The target is a DUF3575 domain-containing protein.

Target sequence: MKKIVILIAILGSSFAKAQQEVKADLFDALAYKTIEISYEYYIGDQSSVGASVLLNFEKRGAGFFVYNEHQMITPYFRHYFTASKNWNYFGEVFLGINTGEKEIKIDGKVIDYKDYTDGALGVAGGTKYISNGGFVIDIYAGLGRNMFSSSSPSVVPRVGVNLGYRF

Starting minibinder sequence: MSKLEILKMEFMTLQNQAFDKMAEHKAAPSEEIDDEIEAILKEQFEVMIQIIQQMIKEYLESN

Nothing here rests on a binding measurement: every structure and every outcome is a prediction.

## Candidate 1

The starting design is the first reference, the design to beat. What does K8M+H25Q do to it?

Result: The pair is predicted to be tolerated, with no gain, so the reference stays. On the binder's first helix, Lys8 hydrogen-bonds to the backbone of target Ala29, and His25 to target Trp87. Glutamine might preserve the latter bond, but the candidate cannot be placed reliably.

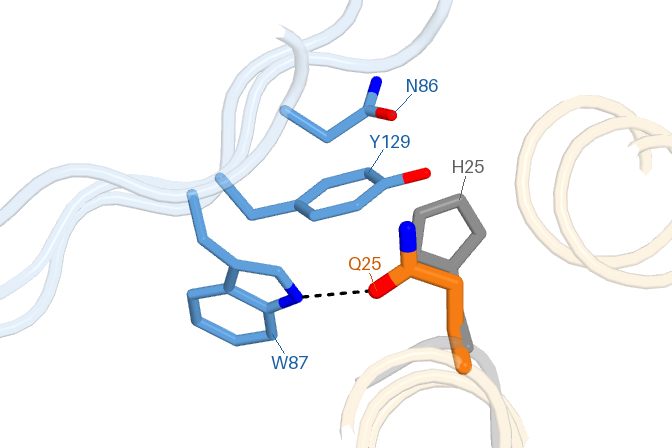
H25Q beside target Asn86, Trp87 and Tyr129, with the old side chain gray, the new one orange and target residues blue. These views use one predicted model apiece and draw its polar contacts as dashes; only those that persist from model to model count as bonds in the text.

## Candidate 2

How does K8V+I37F compare?

Result: It scores below the reference. Lys8 lies against target Leu30, and Ile37, on the binder's second helix, against target Tyr129. Valine may be too short or phenylalanine too bulky; with both changed and no dependable structure, the cause stays open.

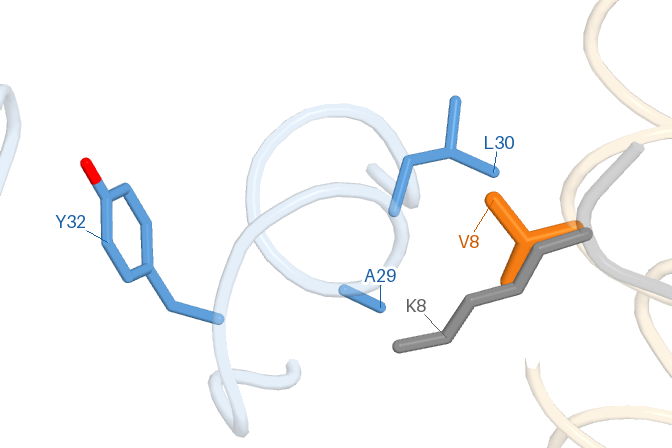
K8V, overlaid on the reference pose, near target Ala29, Leu30 and Tyr32.

## Candidate 3

What should we expect from F19V+L41I?

Result: This combination is predicted to be damaging. Binder Phe19 touches target Ile139, while binder Leu41 sits among target Phe135, Ile137 and Leu163. The new contacts are uncertain, but both replacements remain hydrophobic, suggesting that size or shape also matters against these strands.

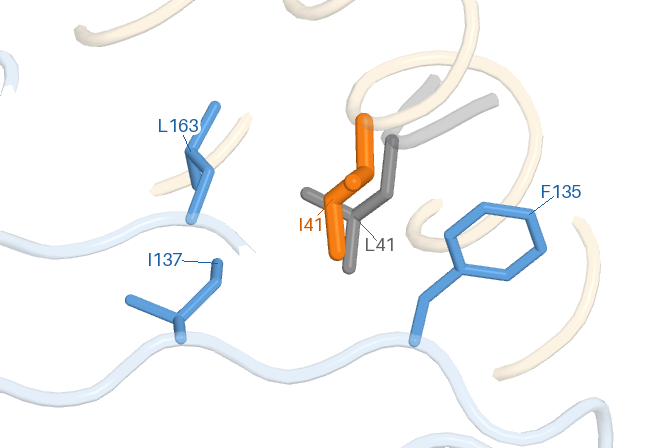
L41I with target Phe135, Ile137 and Leu163.

## Candidate 4

Does K26R, one positive side chain for another, change anything?

Result: It scores level with the reference and is not kept. Binder Lys26 rests on target Trp87 and hydrogen-bonds to target Tyr89. Arginine could plausibly do both jobs, although there is no trustworthy model to show it.

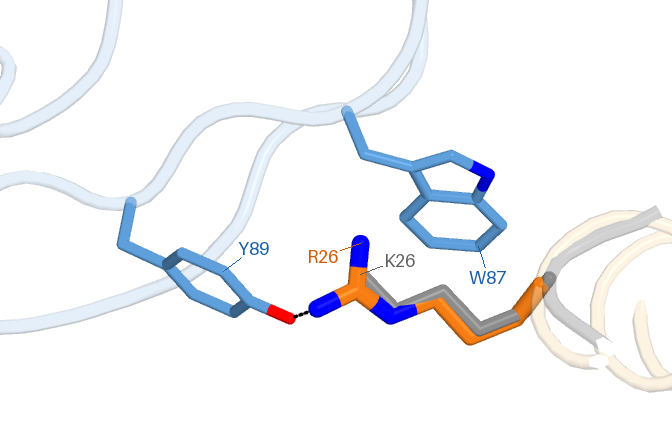
K26R with target Trp87 and Tyr89.

## Candidate 5

What happens with M22V?

Result: The substitution is predicted to be damaging. From the binder's first helix, Met22 reaches target Trp87, Tyr129 and Ile137. Valine's placement is unresolved, but a short, branched side chain probably cannot span that patch, and it is also less suited to a helix.

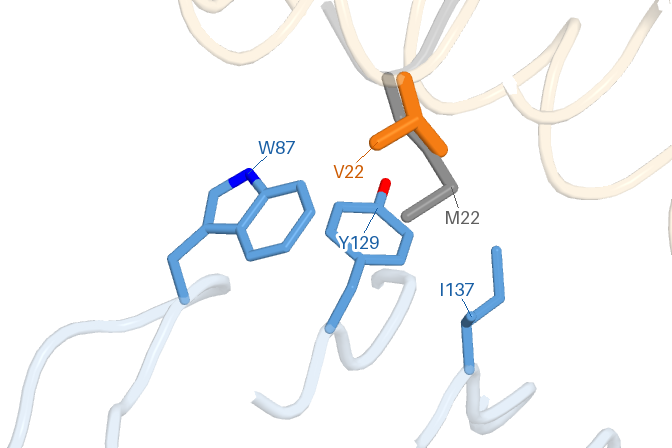
M22V with target Trp87, Tyr129 and Ile137.

## Candidate 6

And what about M22L+K26H?

Result: Together they are predicted to be tolerated, leaving the reference unchanged. Both original side chains lean on target Trp87. With no reliable view of their replacements, we can only infer that leucine, being longer than valine, preserves more of methionine's packing.

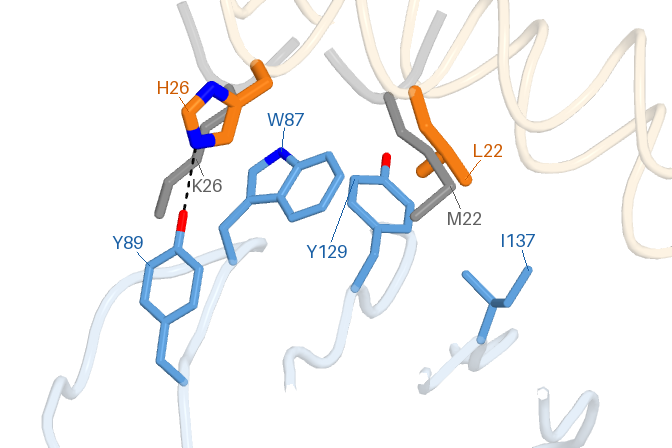
M22L+K26H with target Trp87, Tyr89, Tyr129 and Ile137.

## Candidate 7

How does the second helix respond to D34H?

Result: The candidate scores below the reference. Binder Asp34 hydrogen-bonds to target Tyr129 and Asn132, including the latter's backbone, and nestles against target Ser131. A larger, mostly uncharged ring may be unable to reproduce that polar network, though its position is uncertain.

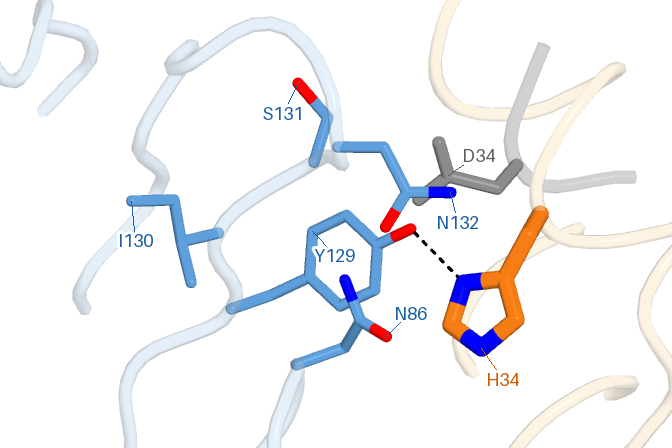
D34H with target Asn86, Tyr129, Ser131 and Asn132.

## Candidate 8

What does a larger hydrophobic side chain bring in L41W?

Result: Tryptophan is predicted to be damaging. Binder Leu41 already fits against target Phe135, Ile137 and Leu163. No convincing arrangement emerges for the candidate, and crowding by the double ring is a reasonable guess.

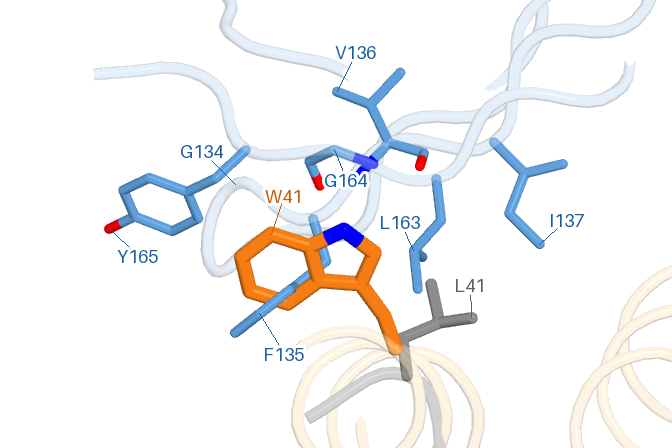
L41W, overlaid on the reference pose, near target Phe135, Ile137, Leu163 and Tyr165.

## Candidate 9

Where does H25L land?

Result: It scores below the reference. Besides touching target Asn86 and Tyr129, binder His25 makes a hydrogen bond to target Trp87 that leucine's side chain cannot. The new geometry is unknown, but the tolerance of glutamine in candidate 1 suggests that polarity is useful here.

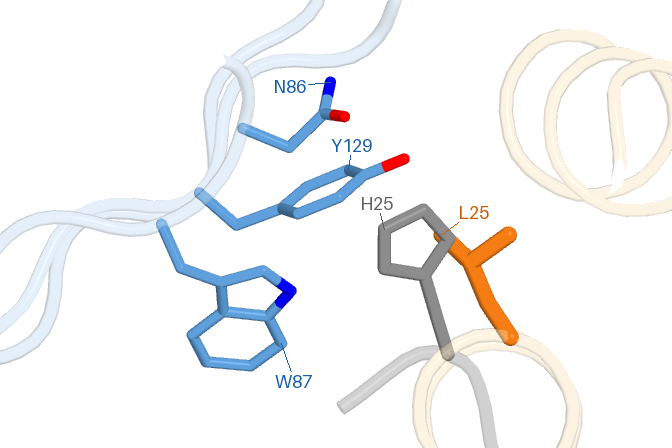
H25L with target Asn86, Trp87 and Tyr129.

## Candidate 10

What follows from E38N, which shortens a side chain and removes its charge?

Result: It scores far above the reference and takes its place. Binder Glu38 lay against target Phe135 and hydrogen-bonded to the backbone of target Gly133. Asn38 keeps that bond and trades the Phe135 contact for packing and a hydrogen bond with target Ser131. The compact amide seems to suit this junction of strand and loop better.

Elsewhere, binder Asp35 gains a hydrogen bond to target Asn132, and binder Phe45 adds contact with target Gly164 and Tyr165, while binder Phe11 loses target Leu30. Part of the benefit may therefore come from a wider resettling of the interface.

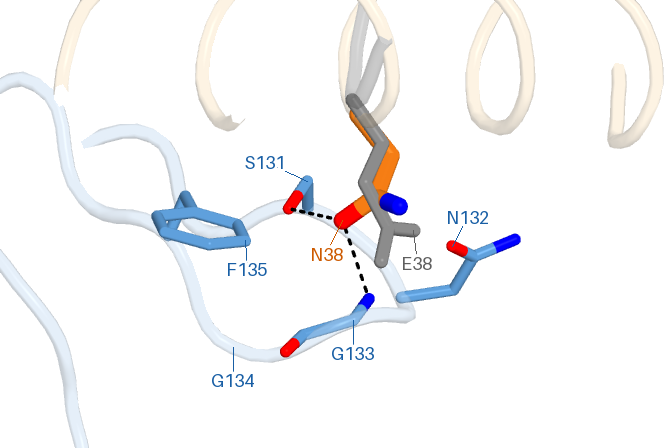
E38N with target Ser131, Asn132, Gly133 and Phe135.

## Candidate 11

With E38N carried forward, what does F45V do?

Result: It is predicted to be severely damaging. On the binder's second helix, Phe45 covers target Phe135, Leu163, Gly164 and Tyr165. Glycine leaves room for a ring to lie close to a strand, and valine probably cannot fill that space, though the candidate yields no reliable complex.

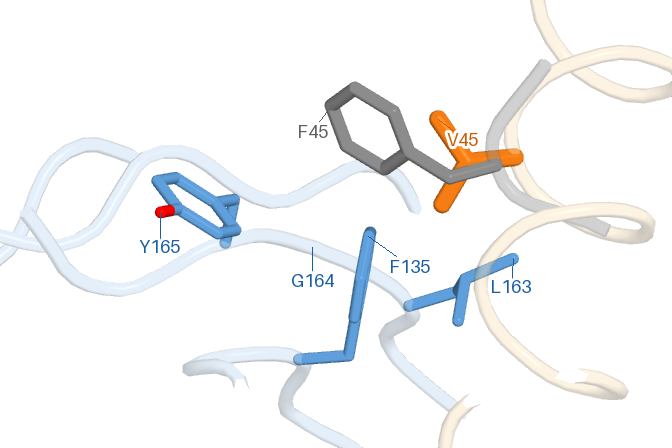
F45V with target Phe135, Leu163, Gly164 and Tyr165.

## Candidate 12

How does F11Y+K26L, on the first helix, fare?

Result: The pair is predicted to be advantageous and becomes the new reference. Binder Tyr11 packs against target Leu26, as phenylalanine did. The binder's own Leu26 stays on target Trp87 but gives up lysine's hydrogen bond to target Tyr89. Leucine may be the better partner for that tryptophan, yet no added contact explains the gain, and neither substitution can take the credit alone.

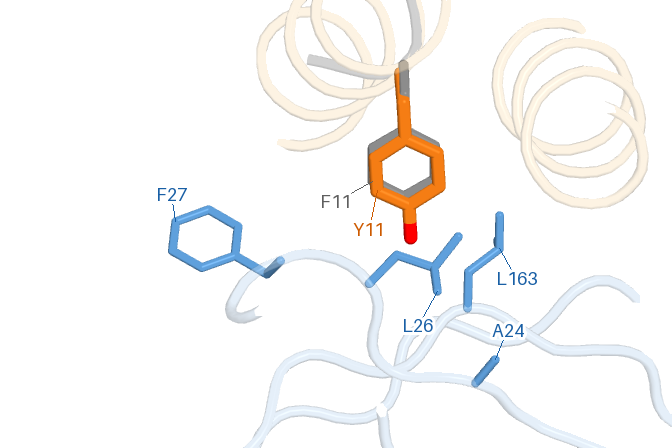
F11Y with target Ala24, Leu26, Phe27 and Leu163.

## Candidate 13

What if D34G removes a side chain altogether?

Result: The candidate scores below the reference. In the current reference, binder Asp34 hydrogen-bonds to target Asn86, Tyr129 and Asn132; glycine only grazes Asn132. Binder His25 also loses its contacts with target Trp87 and Tyr129, and binder Leu41 exchanges target Leu163 for Tyr129. Aspartate appears to help hold its neighbours in position.

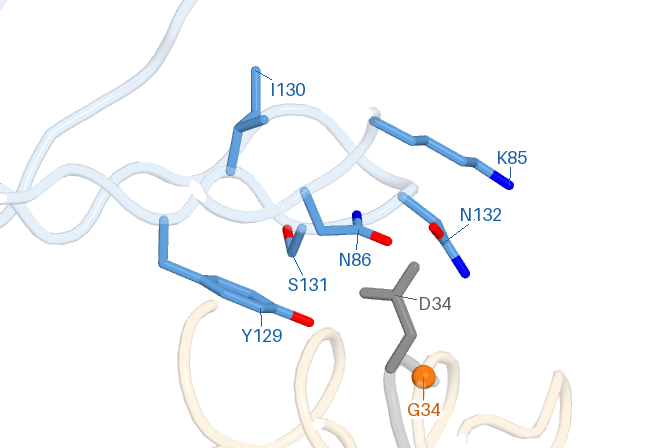
D34G with target Asn86, Tyr129, Ser131 and Asn132.

## Candidate 14

What would you predict for D34Y+N38E?

Result: It scores far below the reference. Tyrosine replaces the aspartate bonded to target Asn132, and restoring glutamate removes the asparagine bonded to target Ser131. The structure is unresolved, but earlier single substitutions at these positions suggest that both changes could contribute.

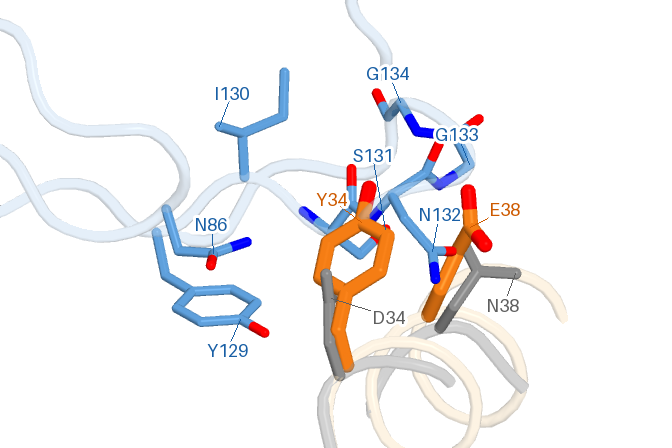
D34Y+N38E, overlaid on the reference pose, near target Asn86, Tyr129, Ser131, Asn132 and Gly133.

## Candidate 15

How do the two aspartates of E31D+L41D perform?

Result: They are predicted to be strongly damaging. Binder Glu31 only brushes target Asn132, whereas binder Leu41 is set among target Phe135, Ile137 and Leu163. Burying a charge there is the likelier problem, although neither a dependable structure nor a separate test confirms it.

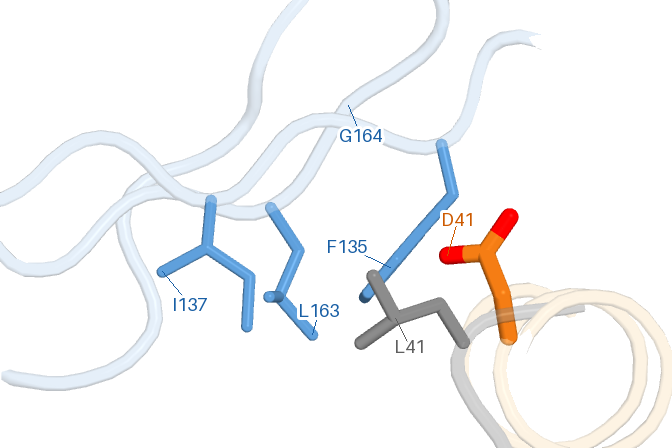
L41D with target Phe135, Ile137, Leu163 and Gly164.

## Candidate 16

What comes of H25F+L41M?

Result: This pair scores far below the reference. Phenylalanine cannot make histidine's hydrogen bond to target Trp87, and flexible methionine may fit less snugly than leucine against target Phe135 and Ile137. The new contacts cannot be trusted, and the effects cannot be separated.

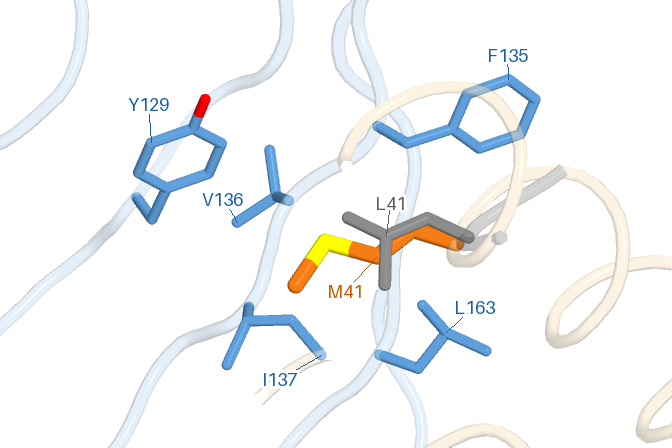
L41M, overlaid on the reference pose, near target Tyr129, Phe135, Ile137 and Leu163.

## Candidate 17

Where does F19D+I37N, with a polar replacement on each helix, rank?

Result: The combination is predicted to be heavily damaging. Binder Phe19 now covers target Ile139 and Val161, and binder Ile37 meets target Tyr129. Small polar groups would presumably shed water at these surfaces for little return, though their actual placement is unclear.

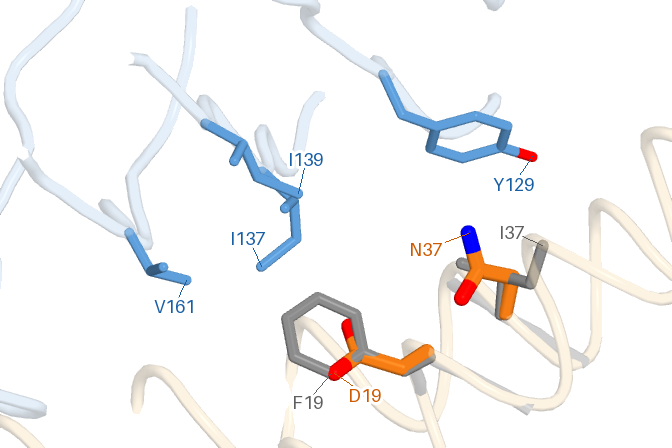
F19D+I37N, overlaid on the reference pose, near target Tyr129, Ile137, Ile139 and Val161.

## Candidate 18

What difference does L26F make to the binder?

Result: It is predicted to be tolerated, scoring about the same, so leucine stays. Either side chain rests on target Trp87, and the candidate adds a distant contact between binder Met55 and target Ile35. Leucine apparently supplies as much useful packing as the ring does.

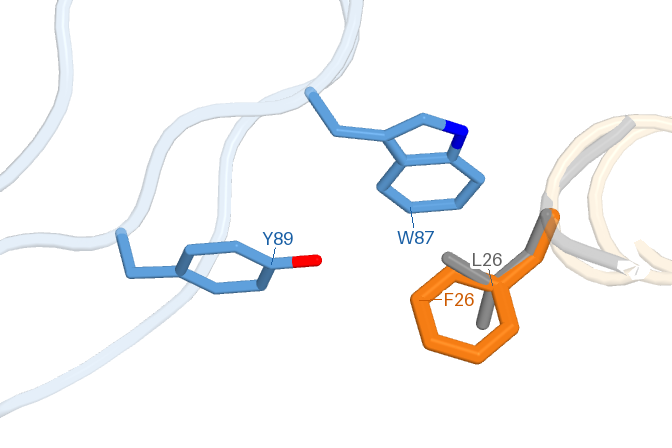
L26F with target Trp87 and Tyr89.

## Candidate 19

What is the effect of Q44D?

Result: It scores far below the reference. Although polar, binder Gln44 packs from the second helix against target Leu163. Aspartate is shorter and would bring a charge close to that hydrophobic surface, a plausible explanation in the absence of a reliable model.

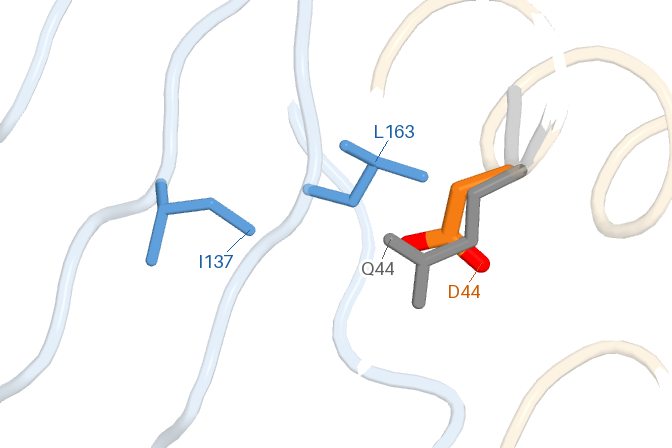
Q44D, overlaid on the reference pose, near target Ile137 and Leu163.

## What the target asks of a binder

Candidate 12 is the best design overall, carrying F11Y+K26L+E38N and scoring far above the start, with a confidently predicted interface.

Final sequence: MSKLEILKMEYMTLQNQAFDKMAEHLAAPSEEIDDEINAILKEQFEVMIQIIQQMIKEYLESN

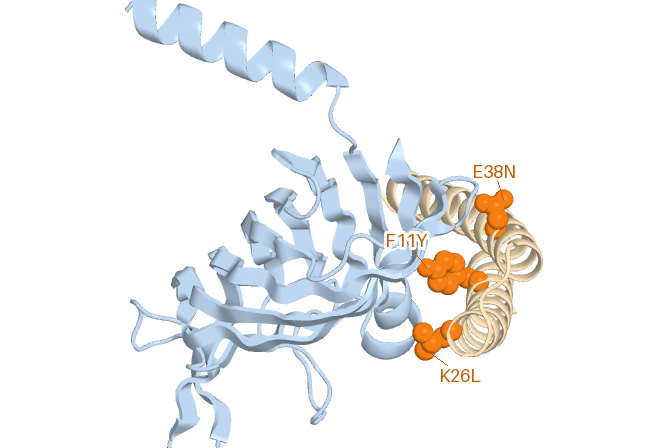
The whole final complex, with the target pale blue, the binder pale orange and the side chains of F11Y+K26L+E38N as orange spheres.

The predictions favor well-fitted hydrophobic side chains over the target's strands. On the binder, that means a broad ring at position 45, methionine or perhaps leucine at 22, and leucine at 41, with uncharged Gln44 alongside. Binder Phe19 and Ile37 also look worth keeping, although they were changed only in pairs.

Around target Ser131 to Gly133, the predictions favor compact hydrogen-bonding partners: binder Asp34 and Asn38, the latter giving the clearest gain from a single substitution. Near target Trp87, binder position 25 seems to prefer a polar side chain, while 26 accepts several kinds. Binder Tyr11 and Leu26 are favored as a pair.

The changes to avoid, by these predictions, are shrinking binder positions 22 or 45 to valine, enlarging 41 to tryptophan, removing the hydrogen-bonding groups at 25 or 34, and placing aspartate against the hydrophobic surface around target Leu163.